A binder for this site on a bacterial antibiotic biosynthesis monooxygenase has to cover aliphatic side chains that lie among acidic ones, across helix, loop and strand. Burying the first kind is generally favorable, while burying the second without a partner is costly.

Target: MAIVMVSDAGTDTVEQYDQIINQLDEAGYGNPQGRLSHTAALKDNGSYFVVDVWESAEDLERFAQVLVPLIEAVGGVAPDLKISPLHSMINGR

Starting nanobody: QVQLQESGGGLVQAGGSLRLSCAASGTISVLSKMGWYRQAPGKERELVAGITYTGSTNYADSVKGRFTISRDNAKNTVYLQMNSLKPEDTAVYYCAVKNFVPSSPRYFYTYWGQGTQVTVSS

Here is the predicted structure of the unmutated complex.
């Protein structure tokens, strides 16, 4: 079942986000299996939050095996996740 | 399925130290959080300390500066170093693991240990 994942990075910086994205790309995980969308938004405190849509929670778990060590490597903090079943997804043109 | 085994509790004089350990069996996700809770007689169970897979920690105000949580991911074990113990720290201490379980209806499930008694005498 598809899911929506919300992850608030707390006080981790946008520079840390960019570094993680670059490392994921270099490792071949820029377009991980089962991630339907990835959106990162700026917060007023200079940090960010992420909203993902995944085809399944299992796909997210597989990706997390790669992602979490990279977060640790850049000195980031693994955030608390909110995960809910996908109810509706409407894409723009 | 995750099973938890606490150890290291006991009787100690005020000002003393104890180190609690909790070994988790089974598969622990990199999205997991581990922690320690305590419950004194007649009181509600309260969070003492928590730690993420990457080592980010949080503490109850009453234990900051005295207690240190740590985690060994290779052993699936969480530790609580308790220094400068006070009689008010007397409680049953419970290990907890909030694990990511993709097949569960709520995606996260919390497993609890049986608890270990810590008694601090004045």
């Amino acid at each position: 079942m598809a899911i929506v994942m919300v992850s608030d990075a707390g006080t981790d910086t946008v520079e840390q986000y960019d570094q993680i994205i670059n490392q994921l790309d270099e490792a071949g995980y820029g377009n991980p299996q089962g991630r339907l969308s990835h959106t990162a938004a700026l917060k007023d405190n200079g940090s960010y939050f992420v909203v993902d849509v995944w085809e399944s929670a299992e796909d997210l778990e597989r990706f997390a095996q790669v992602l979490v060590p990279l977060i640790e490597a850049v000195g980031g903090v693994a955030p608390d996740l909110k995960i809910s079943p996908l109810h509706s997804m409407i894409n723009g043109r | 399925q995750v099973q938890l085994q606490e150890s290291g509790g006991g009787l100690v004089q005020a000002g003393g130290s104890l180190r609690l350990s909790c070994a988790a069996s089974g598969t622990i996700s990199v999205l997991s959080k581990m922690g320690w809770y305590r419950q004194a007689p007649g009181k509600e169970r309260e969070l003492v300390a928590g730690i993420t897979y990457t080592g980010s920690t949080n503490y109850a105000d009453s234990v900051k500066g005295r207690f240190t949580i740590s985690r060994d991911n290779a052993k699936n074990t969480v530790y609580l170093q308790m220094n400068s113990l006070k009689p008010e720290d007397t409680a049953v201490y419970y290990c907890a693991v909030k694990n990511f379980v993709p097949s569960s209806p709520r995606y996260f499930y919390t497993y609890w240990g049986q608890g270990t008694q810590v008694t601090v005498s004045s």

All structures and effects on binding here come from computed models, not from measurements. Numbering is sequential along each chain, with no antibody scheme. Ile3 and the residues cited from 57 to 85 are the target's; all others are the binder's.

At the outset, Val30 and Leu31 of CDR1 lie against the target's helix at Ala64. CDR2 meets Val68, Glu72 and the loop containing Ala78, while CDR3 covers Ala57, Glu61 and the strand at Ile83. This design is the first baseline.

The first step puts valine in place of Tyr107 and leucine in place of Phe108, and predicted affinity decreases. Leu108 touches more of the target strand, from Leu81 to Ile83, but Val107 cannot reach Ile3 and Ser84 as tyrosine does. The lost aromatic surface may outweigh the gains, which include a salt bridge from Lys98 to Asp80.

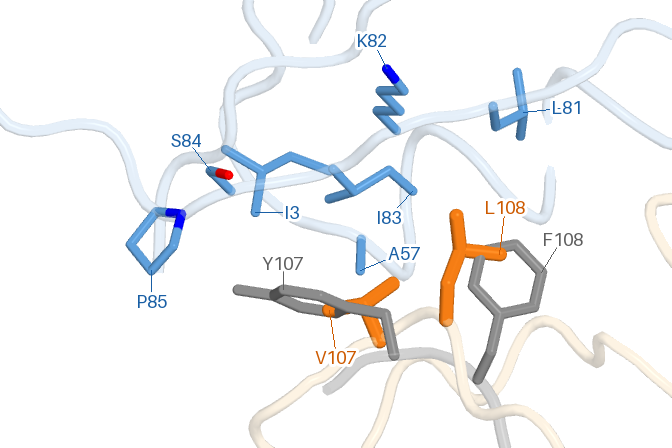
Val107 and Leu108 near the target's Ile3, Leu81 and Ile83, with old side chains gray, new ones orange and target residues blue. In every panel, a dashed line is a polar contact in that particular model; the text follows the consensus of the predictions, so the two can differ.

With glutamate in place of both Leu31 and Ser56, the modelled interface deteriorates sharply, and no reliable binding mode emerges. The original residues rest on Ala64 and Leu81, and on Val77, respectively. Adding negative charge to nonpolar contacts on an acidic target is a plausible cause.

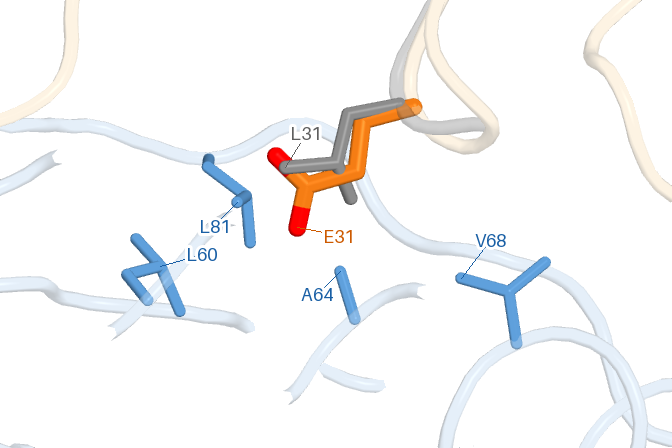
Glutamate in place of Leu31, overlaid on the earlier pose beside the target's Ala64 and Leu81.

Valine in place of Thr54, together with arginine in place of Gly55, is superior by the score. Val54 gives up threonine's hydrogen bond to the Ala78 backbone but still touches Glu72 and Ala78, and adds Val77. Arg55 forms a salt bridge with Glu72, where glycine had no lasting contact. Either mutation could be responsible, and both enter the baseline.

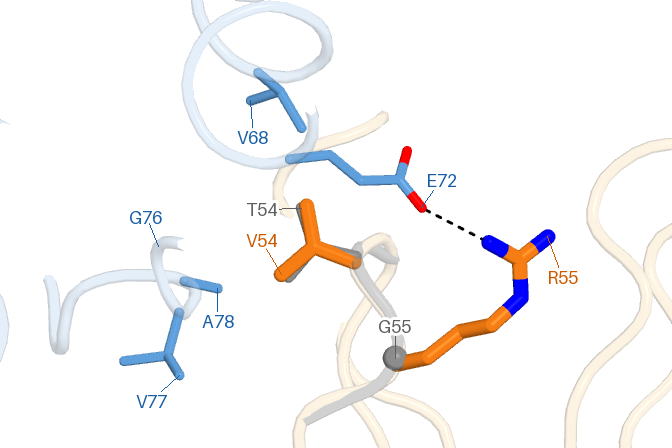
Val54 and Arg55 beside the target's Glu72, Val77 and Ala78.

Next come methionine in place of Phe100 and histidine in place of Ser103, and predicted affinity decreases. His103 hydrogen-bonds to Glu58, which serine only grazes. Met100, however, keeps just Ala57 and Glu61, losing Leu60 and Ile83. The ring's nonpolar packing seems worth more than the new polar contact.

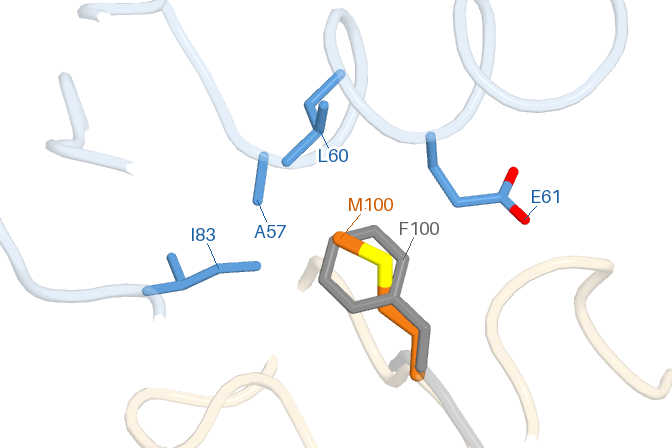
Methionine in place of Phe100, with the target's Ala57, Leu60, Glu61 and Ile83.

Glutamine in place of Phe100 and histidine in place of Pro102 make a design far inferior by the score, with no dependable placement on the target. In the baseline, both residues lie against Ala57 and Glu61. Making them polar probably weakens that packing, and removing proline may also loosen CDR3.

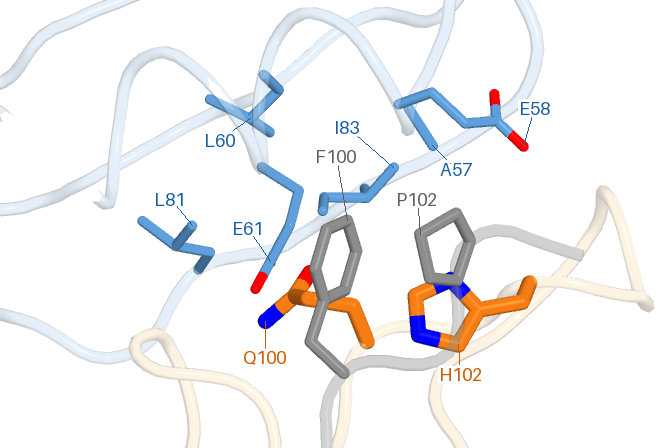
Gln100 and His102, with the target's Ala57, Glu58, Glu61 and Ile83.

Phenylalanine in place of Leu31 leaves predicted affinity essentially unchanged. The ring adds Leu60 and Val68 to leucine's contacts with Ala64 and Leu81, while Phe100 loses Ala57. There is evidently room for a larger side chain, but the baseline keeps leucine.

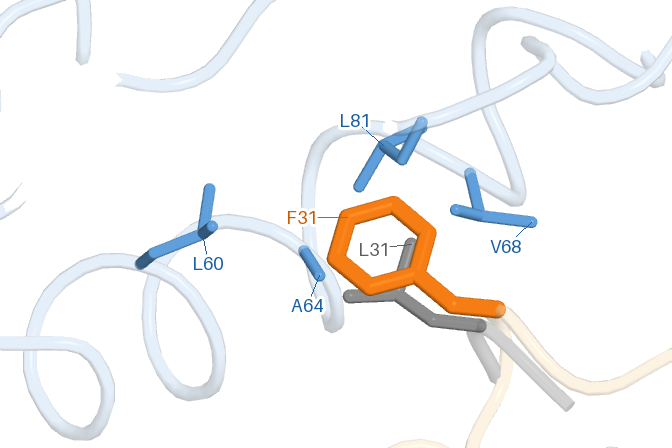
Phenylalanine in place of Leu31 among the target's Leu60, Ala64, Val68 and Leu81.

Proline in place of Phe108 causes a large decrease in predicted affinity, and the model cannot settle on a complex. Phe108 covers Leu81 and Ile83. Proline offers much less surface and constrains the backbone, and either effect could disrupt CDR3.

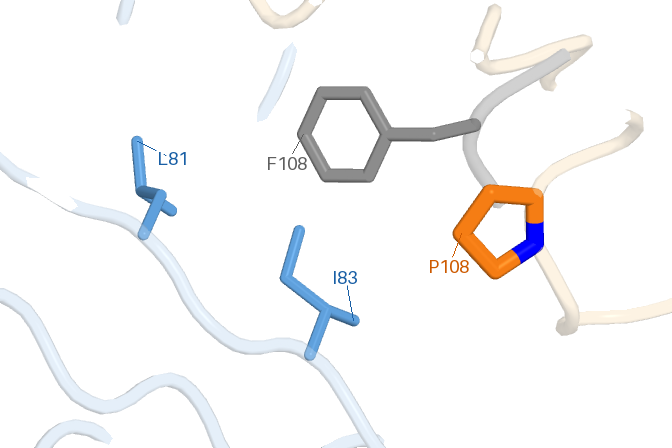
Proline in place of Phe108, with the target's Leu81 and Ile83.

The following step introduces methionine in place of Val30 and aspartate in place of Tyr53. The modelled interface deteriorates severely, leaving no trustworthy pose. Val30 sits against Ala64, Gln65 and Val68, where a longer side chain may not fit. Tyr53 only brushes Val68, but aspartate adds charge near that nonpolar residue.

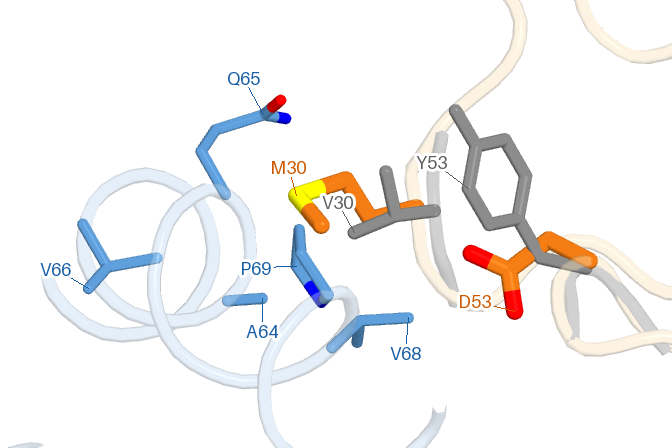
Met30 and Asp53, overlaid on the earlier pose near the target's Ala64, Gln65 and Val68.

Valine in place of Leu31, paired with isoleucine in place of Val54, is inferior by the score. Ile54 retains its neighbors and gains Val68, whereas the shorter Val31 holds Leu81 but loses Ala64. This suggests that position 31 needs enough length to bridge the target's helix and strand.

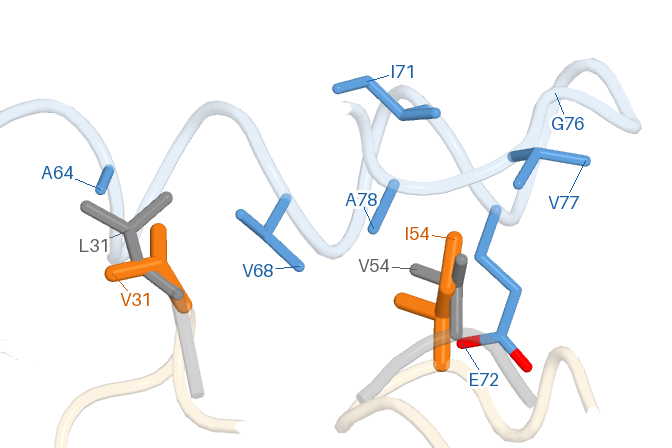
Val31 and Ile54, with the target's Ala64, Val68, Glu72 and Ala78.

When phenylalanine in place of Leu31 is combined with lysine in place of Thr52, predicted affinity increases. Phe31 adds Leu60. Lys52 keeps threonine's contact with Ala78, hydrogen-bonds to its backbone and forms a salt bridge with Asp80. Since Phe31 alone makes little difference, the lysine probably supplies the gain, perhaps with the ring's help. Both are carried forward.

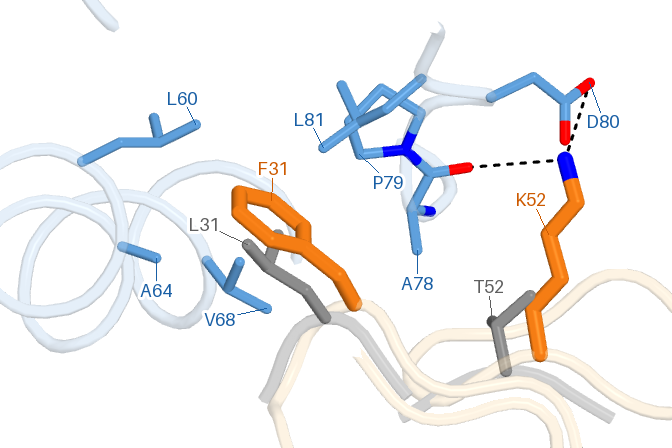
Phe31 and Lys52 near the target's Leu60, Ala64, Ala78 and Asp80.

With glycine in place of Ser56, the modelled interface improves. Position 56 nearly loses touch with Val77, and Phe31 gains Pro79. These contacts do not readily explain the result, though glycine may let the CDR2 turn relax. Gly56 joins the baseline.

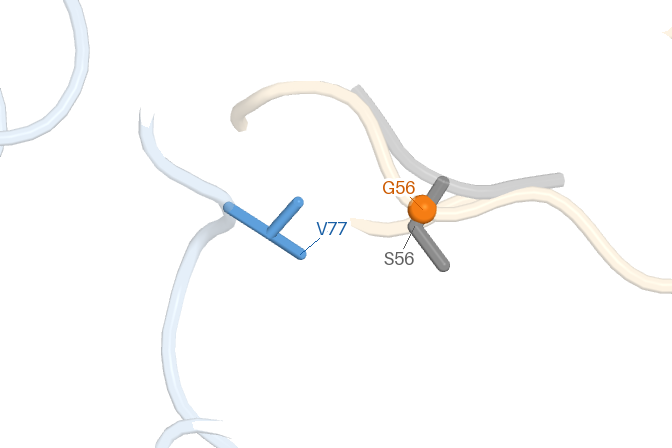
Glycine in place of Ser56 beside the target's Val77.

Isoleucine in place of Tyr107 and glycine in place of Phe108 are far inferior by the score. Neither stays in contact with the target, whereas the two rings together cover Ile3, Ala57, Leu81 and Ile83 through Pro85. Phe100, Pro102 and Val54 also lose contacts, suggesting that the aromatic pair steadies the wider interface.

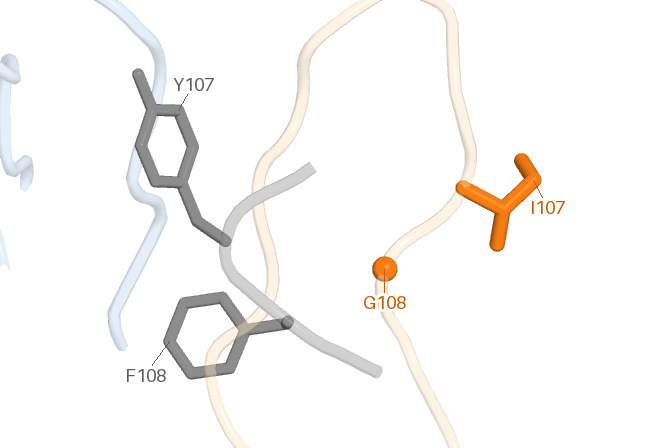
Ile107 and Gly108, with the old binder overlaid on the new pose and no target residue near enough to draw.

Predicted affinity decreases steeply with aspartate in place of Val54. Valine packs against Glu72 and Ala78 and shares a main-chain hydrogen bond with the latter. Aspartate instead brings its negative charge close to Glu72, and Arg55 loses its hydrogen bonds to the backbone of Glu72 and Gly76. Repulsion is the likely explanation.

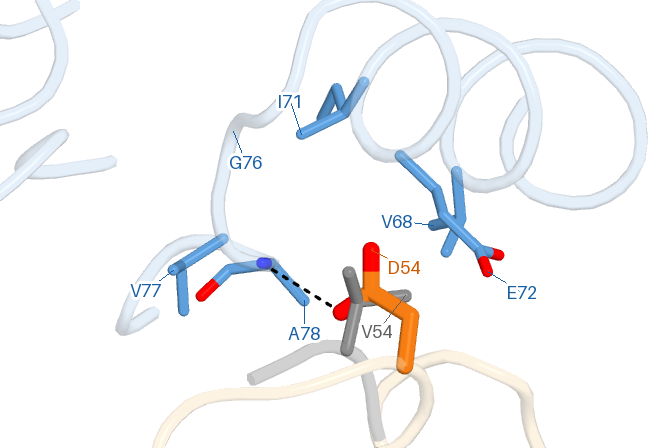
Aspartate in place of Val54, with the target's Glu72, Val77 and Ala78.

For valine in place of Phe31 and glutamate in place of Tyr107, the modelled interface deteriorates. Val31 loses Leu60 and Ala64, Glu107 retains only Ile83, and the salt bridge from Lys52 to Asp80 disappears. Both mutations reduce nonpolar coverage, so either may contribute.

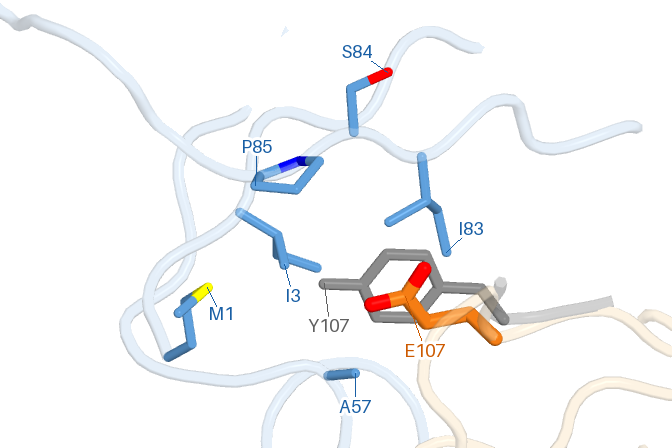
Glutamate in place of Tyr107 near the target's Ile3, Ala57, Ile83 and Pro85.

Histidine in place of Lys52, with serine in place of Val54, brings a large decrease in predicted affinity. His52 touches only Val77, without the salt bridge to Asp80. Ser54 still meets Glu72 and hydrogen-bonds to the Ala78 backbone, but Arg55 loses its hold on Gly75 and the Glu72 backbone. Losing the charge pair and loosening CDR2 could both matter.

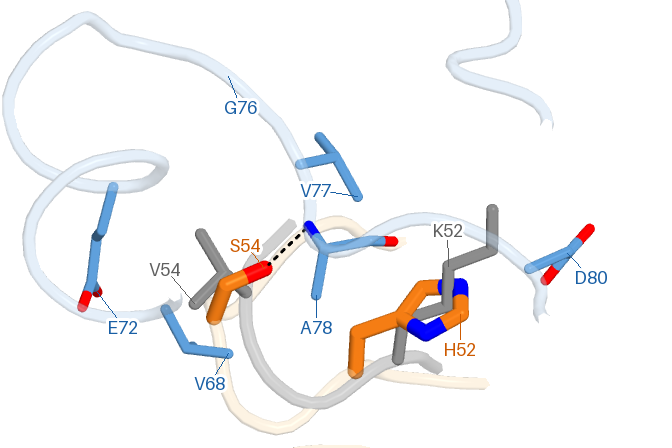
His52 and Ser54 beside the target's Glu72, Val77, Ala78 and Asp80.

Threonine in place of both Lys52 and Val54 restores the starting residues and is far inferior by the score. Thr52 merely skims Val77 and Ala78 and cannot pair with Asp80. Thr54 hydrogen-bonds to the Ala78 backbone, while Arg55 trades its backbone hydrogen bonds for a salt bridge with Glu72. That bridge apparently does not make up for the losses.

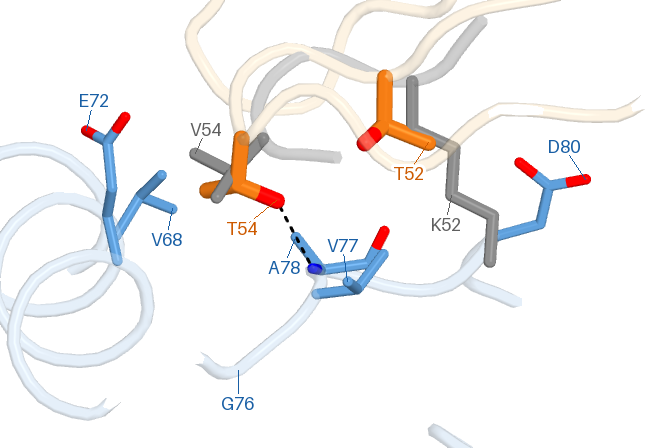
Thr52 and Thr54 near the target's Glu72, Val77, Ala78 and Asp80.

With leucine in place of Phe31 and aspartate in place of Tyr53, predicted affinity decreases. Leu31 gives up Leu60 and Pro79. Asp53 exchanges tyrosine's packing on Val68 for a hydrogen bond to the Ala78 backbone, and Val54 loses its contacts with Glu72 and Ala78. The aspartate may be shifting CDR2, although it is not tested alone.

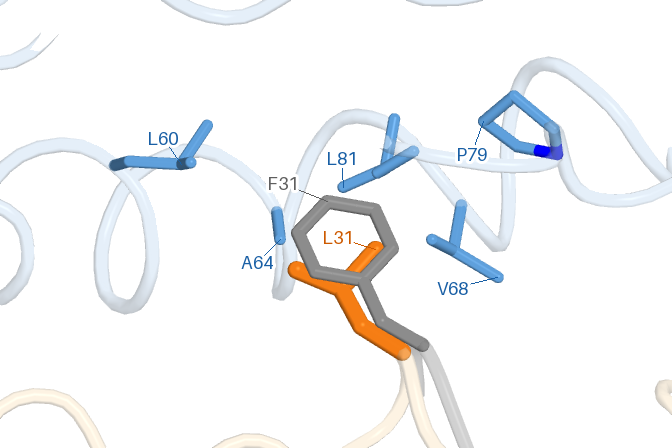
Leucine in place of Phe31 among the target's Leu60, Ala64, Pro79 and Leu81.

The best design overall carries Phe31, Lys52, Val54, Arg55 and Gly56. It is far superior to the start by the score, and its interface is modelled with confidence.

Final nanobody: QVQLQESGGGLVQAGGSLRLSCAASGTISVFSKMGWYRQAPGKERELVAGIKYVRGTNYADSVKGRFTISRDNAKNTVYLQMNSLKPEDTAVYYCAVKNFVPSSPRYFYTYWGQGTQVTVSS

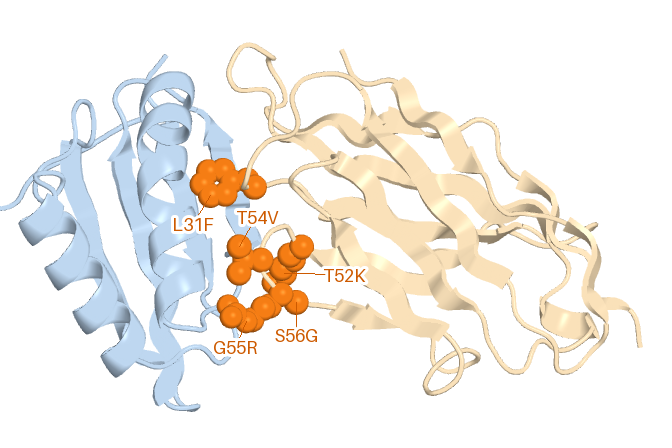
The final complex, with the target pale blue, the binder pale orange and side chains that differ from the start as orange spheres.

For this target, the predictions favor broad nonpolar packing with positive charge beside it. In CDR3, they favor aromatic rings at 100, 107 and 108 around the target's Ile83, with Pro102 against its helix. In CDR1, they favor a compact Val30 and phenylalanine or leucine at 31, spanning Ala64 and Leu81. In CDR2, they favor Lys52 paired with Asp80, Tyr53 on Val68, a nonpolar Val54, Arg55 near Glu72 and Gly76, and glycine at 56.

Many of these preferences rest on paired mutations; the clearest isolated results support Gly56 and argue against Asp54 and Pro108. The predictions disfavor shrinking the CDR3 rings, shortening position 31 to valine, giving up Lys52, and adding acidic side chains at the interface, particularly next to Glu72.